# Reading an antibody interface, substitution by substitution

The target is the C-terminal all-beta domain of an alpha-amylase/branching enzyme family protein from Bacteroidota. The site spans hydrophobic strand residues, a short helix and a neighbouring loop. The binder is an antibody Fv.

Target sequence: MDEANKTIAFERNHLIFVFNFHPSNSIPGYKFPVPRSGAYRLILNSDDLAFGGHGRIDPNTTYISKNDGSGNKLSIYNTNRTAQVFERMV

Starting design: VH: QVQLVQSGSEVKKPGASVKVSCKASGYTFSIHVISWVRQAPGQGLEWMGWILLFFGLTKYGNNLQGRVTVTTDTSTATAYMEVRSLTSDDTAVYYCARSSPYGRALSLDVWGQGTLVTVSS VL: DVVMTQSPLSLPVTLGQPASISCRSSQSLLYFKGNNYLNWFQQRPGQSPRRLIYKASNRASGVPDRFSGSGSGTTFTLKISRVEAEDVGIYYCMQLLQAQLTFGQGTKVEIK

Structure prediction before any mutation:
């Protein structure tokens, strides 16, 4: 958890969960570790227009992990007051 | 294979309620959206609402006047739709439909077989 | 609410001939990366609807290549290049960009 930015990223049951609880601060280029290299896709997003959100994230974006020597990372737009769920593409 | 199997047809009197079930199989229930769509005899499709269990979110069609409630039971992978205060205008085939988690969540890619609800005195 | 308007509402067609169905939305359905959030559904007599086309132009799995979708923004077209007997039914467009999902009125395709 990043308390200053009110963000959490974690894995459970092969899904990647990313939360931003901050009332106003969105983070472009938010980096977080993922367990395996590869392509990831956004499968759920509370910011989606269909859910009454602001629609700030392209639902069709493919996210490619980068290994920086300390592990595989993703970089996303972590919008304020939202939850995003990612799944590795096989 | 992904399947949605709905409960059987029902006959109801005006003023009663009806609860239609939609049992899902072949996919991860909690991260998909289930939508409900109805079709009155000889009429087009009318979206009624959806539920997304994972975020605890629901949305209903603006024209339903608060008479519809959608719920889920994750232990049985079953979605439910209840319509209260039935009138003859609620006579329709009621469908559940799933949205794929990939791309846009509300794609309606798999449909149940439909449940006929007849409201008559 | 986004209003979806189909034309024609009734479309009698001779077997083997093309069919074309129009759908117009009251708002643009264009979103990120040029994607249009418009689906087409087919409902054969006595059956549930099935998805034919997603994001305006992509055929769903198992849909024959005689079906094609086109258009962008507010105007969309579903074409059947050669109508077969099994294509009888009602065709609906639906927008899925905004939270209140809305369908067109339906176009009934029948063989004359």
């Amino acid at each position: 958890m990043d308390e200053a930015n009110k963000t959490i990223a974690f894995e459970r049951n092969h899904l990647i969960f990313v939360f931003n609880f901050h009332p106003s601060n969105s983070i472009p280029g938010y980096k977080f570790p993922v367990p395996r290299s590869g392509a990831y896709r956004l499968i759920l997003n509370s910011d989606d227009l269909a859910f009454g959100g602001h629609g700030r994230i392209d639902p069709n974006t493919t996210y490619i992990s980068k290994n920086d020597g300390s592990g595989n990372k993703l970089s996303i737009y972590n919008t304020n007051r939202t939850a995003q769920v990612f799944e590795r593409m096989v | 294979q992904v399947q949605l199997v709905q409960s059987g047809s029902e006959v109801k009197k005006p003023g009663a309620s009806v609860k239609v079930s939609c049992k899902a199989s072949g996919y991860t229930f909690s991260i998909h959206v289930i939508s409900w769509v109805r079709q009155a005899p000889g009429q087009g499709l009318e979206w009624m609402g959806w539920i997304l269990l994972f975020f605890g979110l629901t949305k209903y069609g603006n024209n339903l006047q608060g008479r519809v409630t959608v719920t889920t039971d994750t232990s049985t992978a079953t979605a439910y739709m209840e319509v209260r205060s039935l009138t003859s205008d609620d006579t329709a085939v009621y469908y559940c439909a799933r949205s794929s988690p990939y791309g846009r969540a509300l794609s309606l890619d798999v449909w149940g077989q439909g449940t006929l609800v007849t409201v008559s005195s | 609410d986004v209003v979806m308007t189909q034309s024609p509402l009734s479309l009698p067609v001779t077997l083997g001939q093309p069919a074309s169905i129009s759908c117009r939305s009251s708002q643009s359905l264009l979103y990120f990366k040029g994607n249009n959030y418009l689906n087409w559904f087919q409902q054969r007599p006595g059956q549930s609807p099935r998805r034919l086309i997603y994001k305006a132009s992509n055929r769903a799995s198992g849909v024959p290549d005689r079906f094609s979708g086109s258009g962008s923004g507010t105007t969309f077209t579903l074409k059947i290049s050669r109508v077969e007997a099994e294509d009888v039914g009602i065709y609906y467009c639906m927008q899925l960009l905004q939270a209140q999902l809305t369908f067109g009125q339906g176009t009934k395709v029948e063989i004359k």

Nothing here was measured: every structure and outcome is a computed prediction. H: and L: mark the antibody's heavy and light chains, and unprefixed residues belong to the target. Numbering runs sequentially along each chain rather than following an antibody scheme. Each step is compared with the current lead, initially the starting design.

## The CDR-H2 and CDR-L1 contacts

Step 1 tries H:F54→Y/H:F55→R. In CDR-H2, H:F54 rests against F17, while H:F55 covers L44, N45, S46 and A83. How does this surface take more polar side chains?

Prediction: Computed binding goes down sharply, and no reliable pose emerges. A hydroxyl and a charge may be costly to bury here, though their effects cannot be separated.

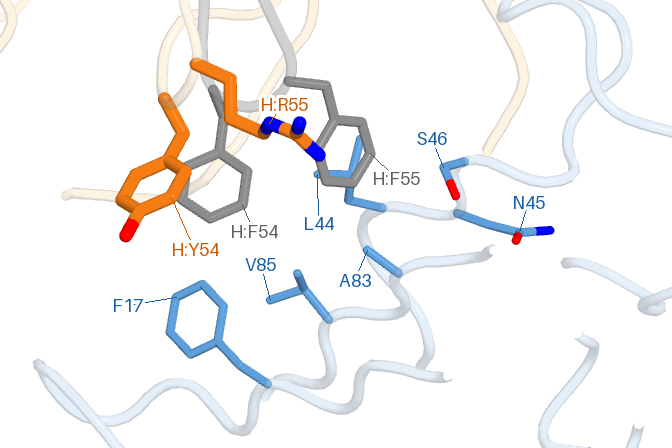
H:F54→Y/H:F55→R near F17, L44 and A83, with old side chains gray, new ones orange and target residues blue. Only one of the repeated predictions is pictured each time, with dashes for its possible hydrogen bonds; the discussion ignores those that don't recur across predictions.

Step 2 combines H:I31→F/L:F32→Y/L:K33→D/L:Y37→A. H:I31 touches L15 and L44. In CDR-L1, L:F32 lies along R56, I57 and D58, L:K33 forms a salt bridge with D58, and L:Y37 hydrogen-bonds to N60. What follows from changing them together?

Prediction: The modelled interface deteriorates greatly, leaving the antibody's placement uncertain. Repulsion between the new aspartate and D58 is one plausible contributor.

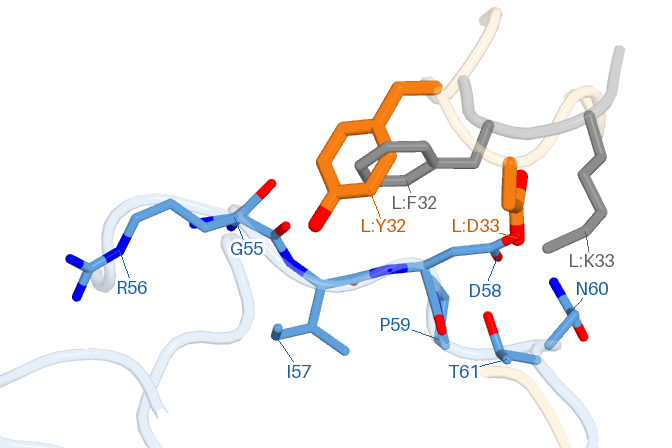
L:F32→Y/L:K33→D beside the G55–T61 stretch, with the variant overlaid on the earlier design's pose.

Step 3 makes H:L57→P/H:G103→D. H:L57 contacts F51, and H:G103 in CDR-H3 grazes P59 and N60. What happens when their backbone freedom changes?

Prediction: Computed binding goes down, with no dependable pose to inspect. Adding proline or removing glycine could distort either loop. The starting design remains the current lead.

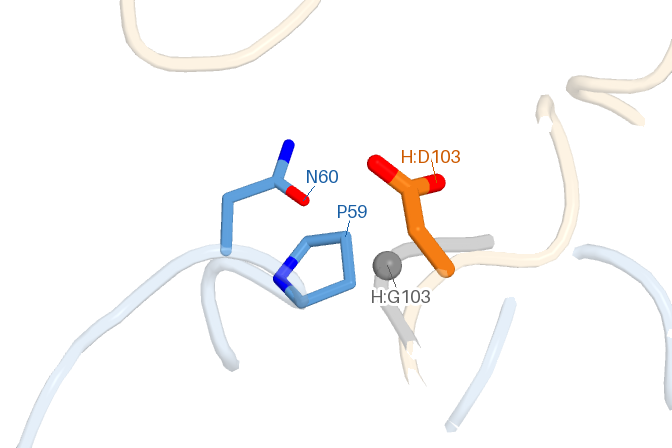
H:G103→D beside P59 and N60.

## The F51 patch and the rim

Step 4 introduces H:T28→R/H:L57→M/H:A105→P/L:L96→N. H:L57 and H:A105 both touch F51 in the helix, while H:T28 and L:L96 have no lasting target contact. Where does this mixture lead?

Prediction: The modelled interface improves, and this becomes the current lead. H:R28 forms a salt bridge with E87, H:M57 keeps F51, and H:P105 touches both F51 and D48. L:N96 stays clear of the target. Arginine's reach and the added packing may outweigh two losses, the H:Y102 hydrogen bond to R41 and the H:R104 contact with P59.

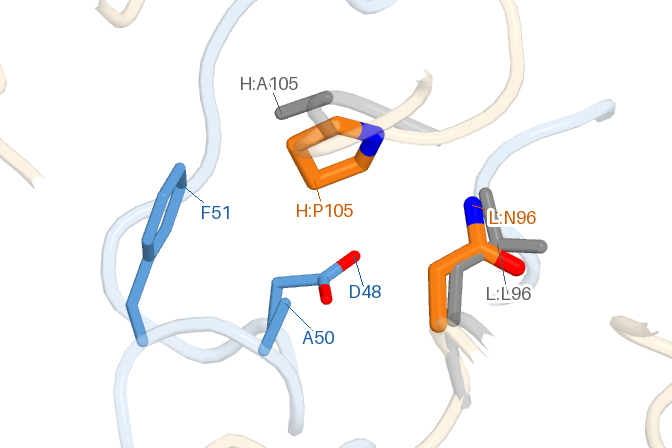
H:A105→P/L:L96→N, shown with D48, A50 and F51.

Step 5 tests H:R28→S/L:K33→M. The old residues form salt bridges with E87 and D58, respectively. How do neutral replacements fare?

Prediction: Computed binding goes down, so the current lead stands. H:S28 makes no steady contact, and L:M33 only brushes D58. Losing the charge pairs is a likely cause, although neither is tested alone.

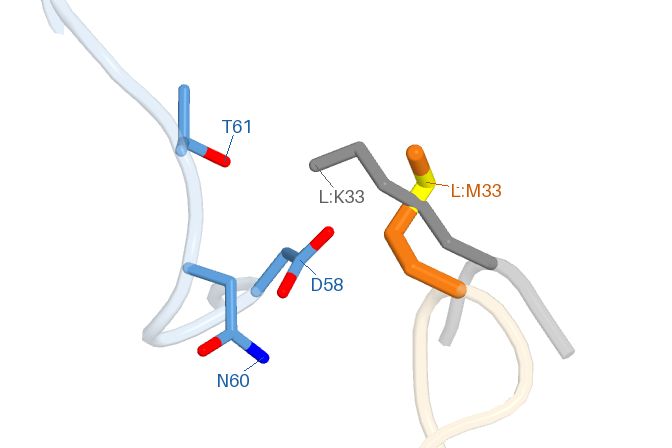
L:K33→M near D58, N60 and T61.

Step 6 makes H:F54→V/L:Y37→L. H:F54 now touches F17, L44 and V85, and L:Y37 hydrogen-bonds to N60. What comes of exchanging both rings for aliphatic side chains?

Prediction: Computed binding goes up, and both substitutions are carried forward. H:V54 retains only F17, and L:L37 lets go of the target. Elsewhere, H:M57 gains S46 and L:F32 gains P59, while other contacts lapse, including the L:Y31 hydrogen bond to the G55 backbone. The contacts do not readily explain the gain, but neither ring appears essential.

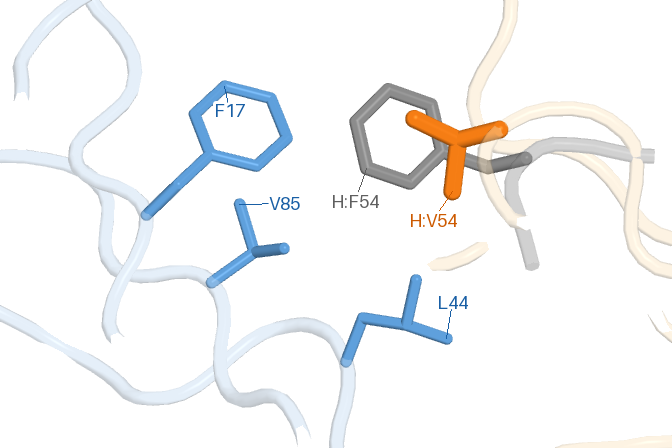
H:F54→V beside F17, L44 and V85.

Step 7 tries H:V33→T/H:P105→V. H:V33 meets F51, and H:P105 meets A50 and F51. How does the helix respond to these similarly sized replacements?

Prediction: The modelled interface improves, giving a new current lead. H:T33 only skims F51, while H:V105 stays against it. In CDR-H1, H:R28 gains a hydrogen bond to the N13 backbone and contact with L15, and H:I31 settles against L44. The benefit may therefore come indirectly, through better seating of that loop.

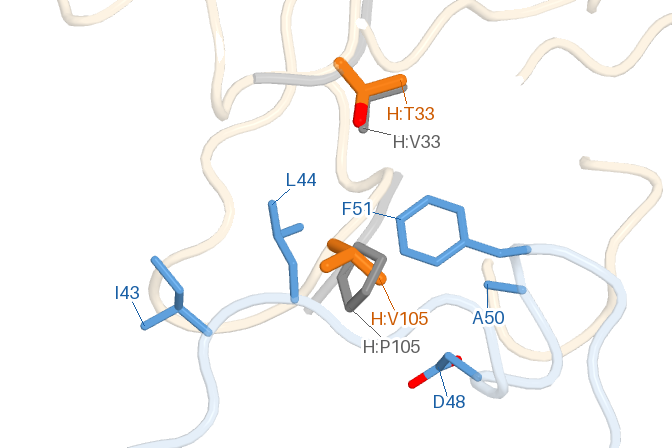
H:V33→T/H:P105→V around F51, with I43, L44, D48 and A50.

## CDR-H3 and the light-chain contacts

Step 8 pairs H:Y102→W/L:F32→S. H:Y102 lies against R41, I43 and E87 and hydrogen-bonds to E87. L:F32 covers G55, I57, D58 and P59. What if one side chain grows while the other shrinks?

Prediction: Computed binding goes down steeply, and the pose becomes unreliable. Tryptophan lacks tyrosine's hydroxyl, and serine offers little packing surface, so either could be responsible.

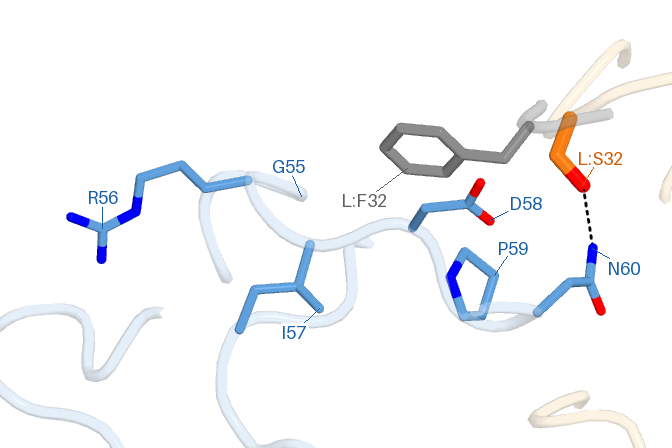
L:F32→S beside the loop from G55 to N60.

Step 9 makes H:F55→Y/H:Y102→M. H:F55 spans L44–S46 and A83–V85, while H:Y102 engages R41, I43 and E87. What is the effect of adding a hydroxyl at one position and removing it at the other?

Prediction: A large deterioration of the modelled interface follows. H:Y55 hydrogen-bonds to the A83 backbone and touches F19, S46 and A83, but leaves L44, N45, Q84 and V85. H:M102 keeps only R41. The new hydrogen bond apparently cannot repay the lost packing and the lost bond to E87.

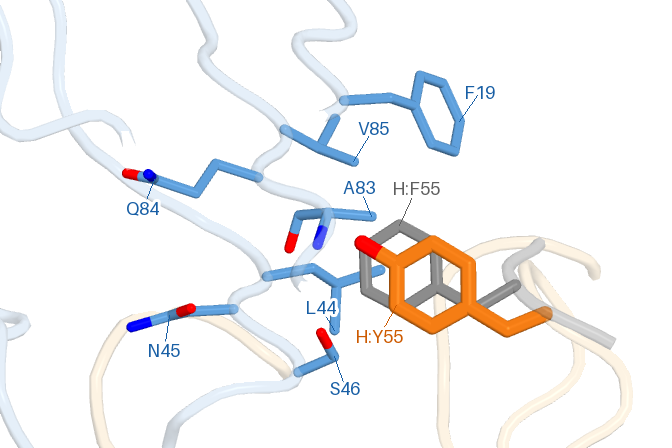
H:F55→Y among F19, L44–S46 and A83–V85.

Step 10 tests H:P101→G/L:A99→N. H:P101 sits against I43 and L44, and L:A99 in CDR-L3 shares a backbone hydrogen bond with L49. How much do these small residues matter?

Prediction: Computed binding goes down a long way. H:G101 makes only glancing contact with L42–L44, and L:N99 touches A50 and G52 in place of the backbone bond. The H:R104 salt bridge with D48 also disappears. Glycine may loosen CDR-H3, while asparagine may shift CDR-L3.

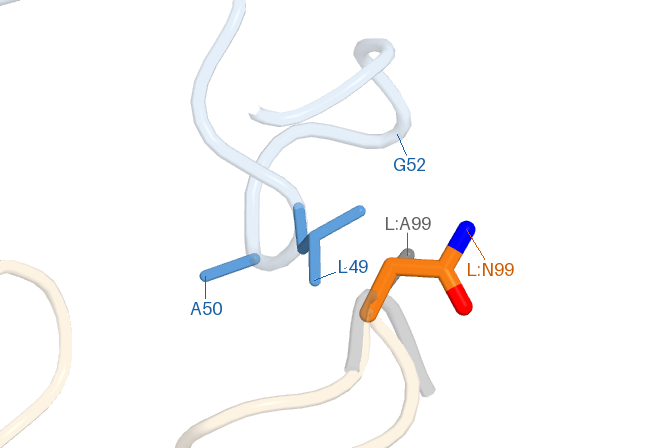
L:A99→N near L49, A50 and G52.

Step 11 introduces L:Y31→L/L:N35→F. L:Y31 contacts D48, L49 and P59 and hydrogen-bonds to the L49 backbone, whereas L:N35 just reaches N60. What happens when the aromatic ring moves along CDR-L1?

Prediction: The modelled interface deteriorates markedly. L:L31 retains only P59, and L:F35 leans on N60. That peripheral contact seems a poor exchange for a tyrosine linking helix and loop. The step 7 design remains the current lead.

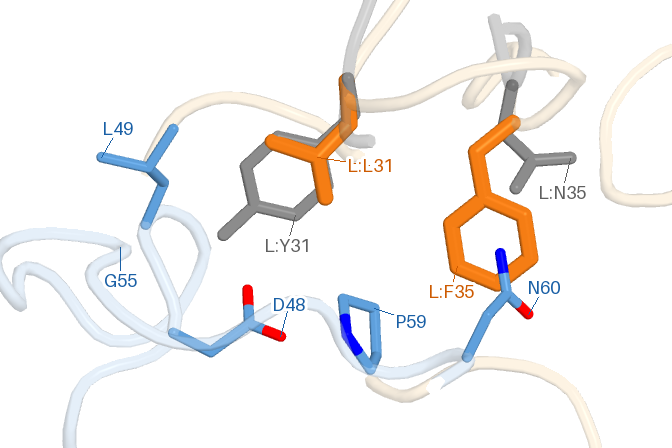
L:Y31→L/L:N35→F, shown with D48, L49, G55, P59 and N60.

## CDR-H1 and the G55–P59 loop

Step 12 tries H:R28→T/H:V54→F, restoring two starting residues. H:R28 engages the N13 backbone and L15, and H:V54 touches F17. How do the originals behave in this setting?

Prediction: Computed binding goes down. H:T28 has no stable target contact, and H:F54 reaches only F17, as valine did. H:I31 also loses L44. Together with step 5, this suggests that arginine's length is useful, though both steps include a second substitution.

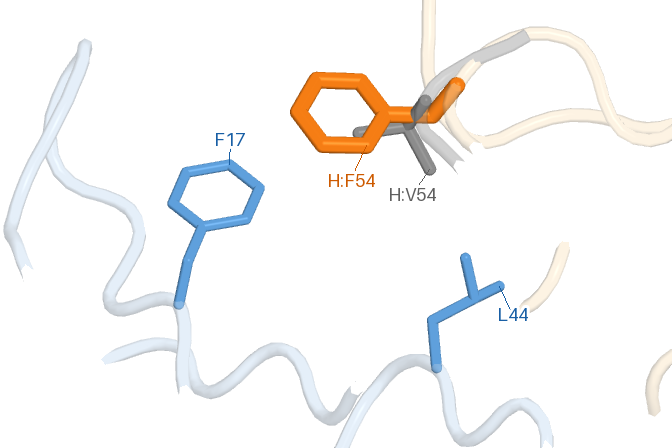
H:V54→F beside F17 and L44.

Step 13 revisits H:I31→F/L:F32→Y, without the other substitutions of step 2. H:I31 touches L44, and L:F32 covers G55 and I57–P59. What do slightly larger residues achieve here?

Prediction: The modelled interface deteriorates severely. L:Y32 keeps I57–P59 and hydrogen-bonds to the G55 backbone. H:F31 meets L15 and F17 instead of L44, while H:R28 loses N13 and L15, and H:V105 loses F51. The bulkier H:F31 may displace its neighbours, but the tyrosine cannot be cleared of blame.

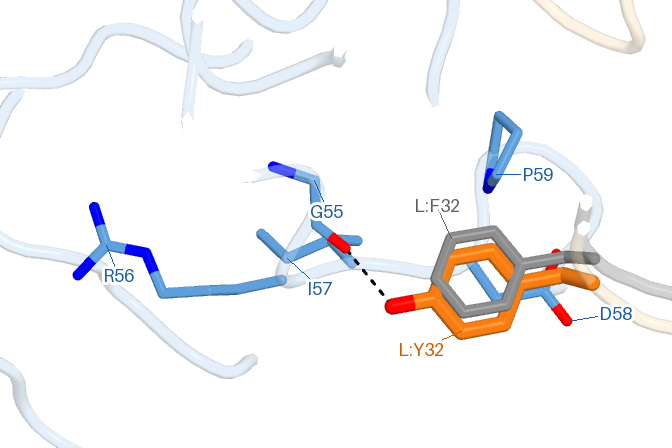
L:F32→Y along G55, R56, I57, D58 and P59.

Step 14 makes H:S30→P/H:V105→A. H:S30 has no persistent target contact, and H:V105 rests on F51. What results from a stiffer CDR-H1 and a smaller CDR-H3 side chain?

Prediction: Computed binding goes down. H:P30 stays off the target, and H:A105 still touches F51. H:T33 gains F51, but H:R28 loses N13 and L15, and L:Y31 loses its bond to L49. Proline might reshape CDR-H1, or alanine might fill the space less well.

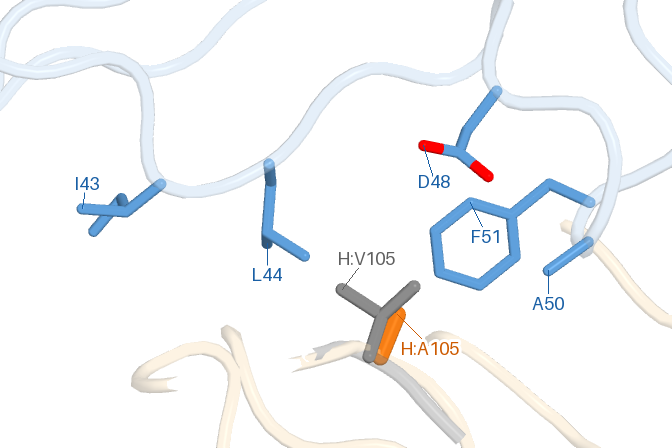
H:V105→A near F51, with I43, L44, D48 and A50.

Step 15 combines H:I31→V/L:F32→L/L:L97→R/L:Q98→E. H:I31 contacts L44, and L:F32 lies across the G55–P59 loop. L:L97 touches L49 and shares a backbone hydrogen bond with A50, while L:Q98 grazes both. How does the site take smaller hydrophobes and new charges?

Prediction: Computed binding goes down drastically, and no trustworthy pose is found. Reduced packing and charges beside the nonpolar L49 and A50 are both possible causes.

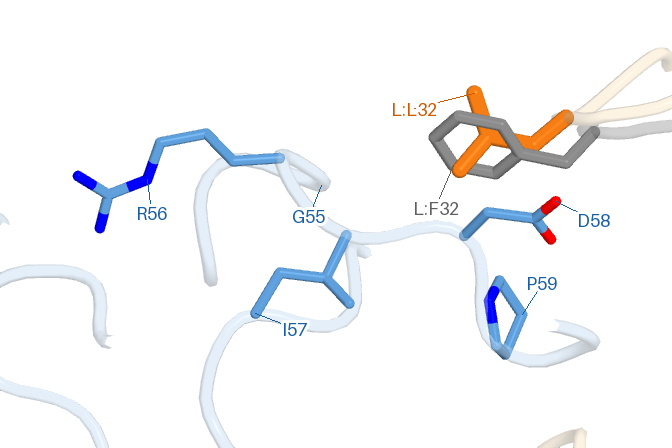
L:F32→L against the G55–P59 loop.

Step 16 pairs H:R104→M/L:F32→K. H:R104 forms a salt bridge with D48, and L:F32 contacts G55, I57, D58 and P59. What if the positive charge moves between these positions?

Prediction: The modelled interface deteriorates heavily. H:M104 loses steady contact, and H:R28 slips from N13 and L15. L:K32 runs along R56–P59 and hydrogen-bonds to the G55 backbone, but forms no salt bridge with D58. Leaving D48 without its partner probably contributes.

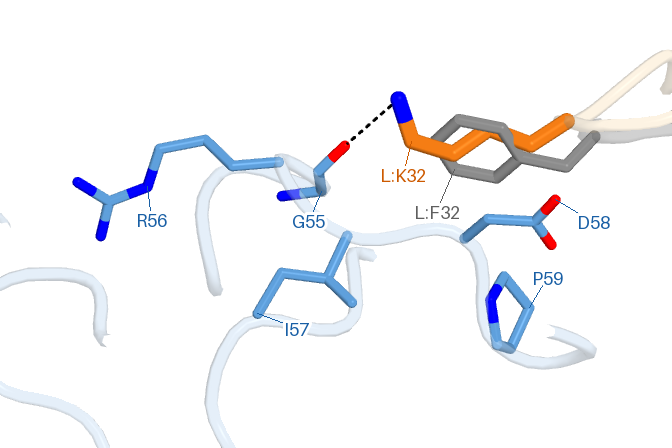
L:F32→K beside G55, R56, I57, D58 and P59.

## The whole interface

The best design overall comes from step 7 and carries H:T28→R/H:V33→T/H:F54→V/H:L57→M/H:A105→V/L:Y37→L/L:L96→N. Its computed binding is far above that of the starting design, and its interface is predicted with confidence.

Final design: VH: QVQLVQSGSEVKKPGASVKVSCKASGYRFSIHTISWVRQAPGQGLEWMGWILLVFGMTKYGNNLQGRVTVTTDTSTATAYMEVRSLTSDDTAVYYCARSSPYGRVLSLDVWGQGTLVTVSS VL: DVVMTQSPLSLPVTLGQPASISCRSSQSLLYFKGNNLLNWFQQRPGQSPRRLIYKASNRASGVPDRFSGSGSGTTFTLKISRVEAEDVGIYYCMQNLQAQLTFGQGTKVEIK

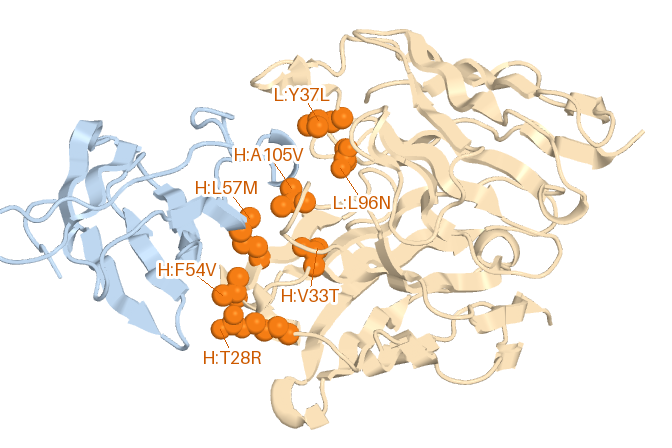
The whole final complex, with the target pale blue, the binder pale orange and side chains that differ from the start as orange spheres.

Every step changed several residues, so preferences at single positions remain inferences. On the strands, the predictions favor close hydrophobic packing: H:F55 over L44–S46 and A83–V85, H:I31 and H:P101 against L44, and a compact H:V54 at F17. At the helix, they favor surrounding F51 with H:W50, H:L52, H:V105 and H:L106, while L:L97 and L:A99 make backbone hydrogen bonds to A50 and L49.

Around this core, they favor tyrosines that both pack and hydrogen-bond, H:Y102 at E87 and L:Y31 at L49, and phenylalanine at L:F32 across the G55–P59 loop. Long basic side chains suit the rim: H:R104 for D48, L:K33 for D58, and H:R28 reaching N13 and L15.

The predictions argue against removing those charges, replacing the aromatics at H:F55, H:Y102, L:Y31 or L:F32, enlarging H:I31, and trading broad packing for a lone hydrogen bond.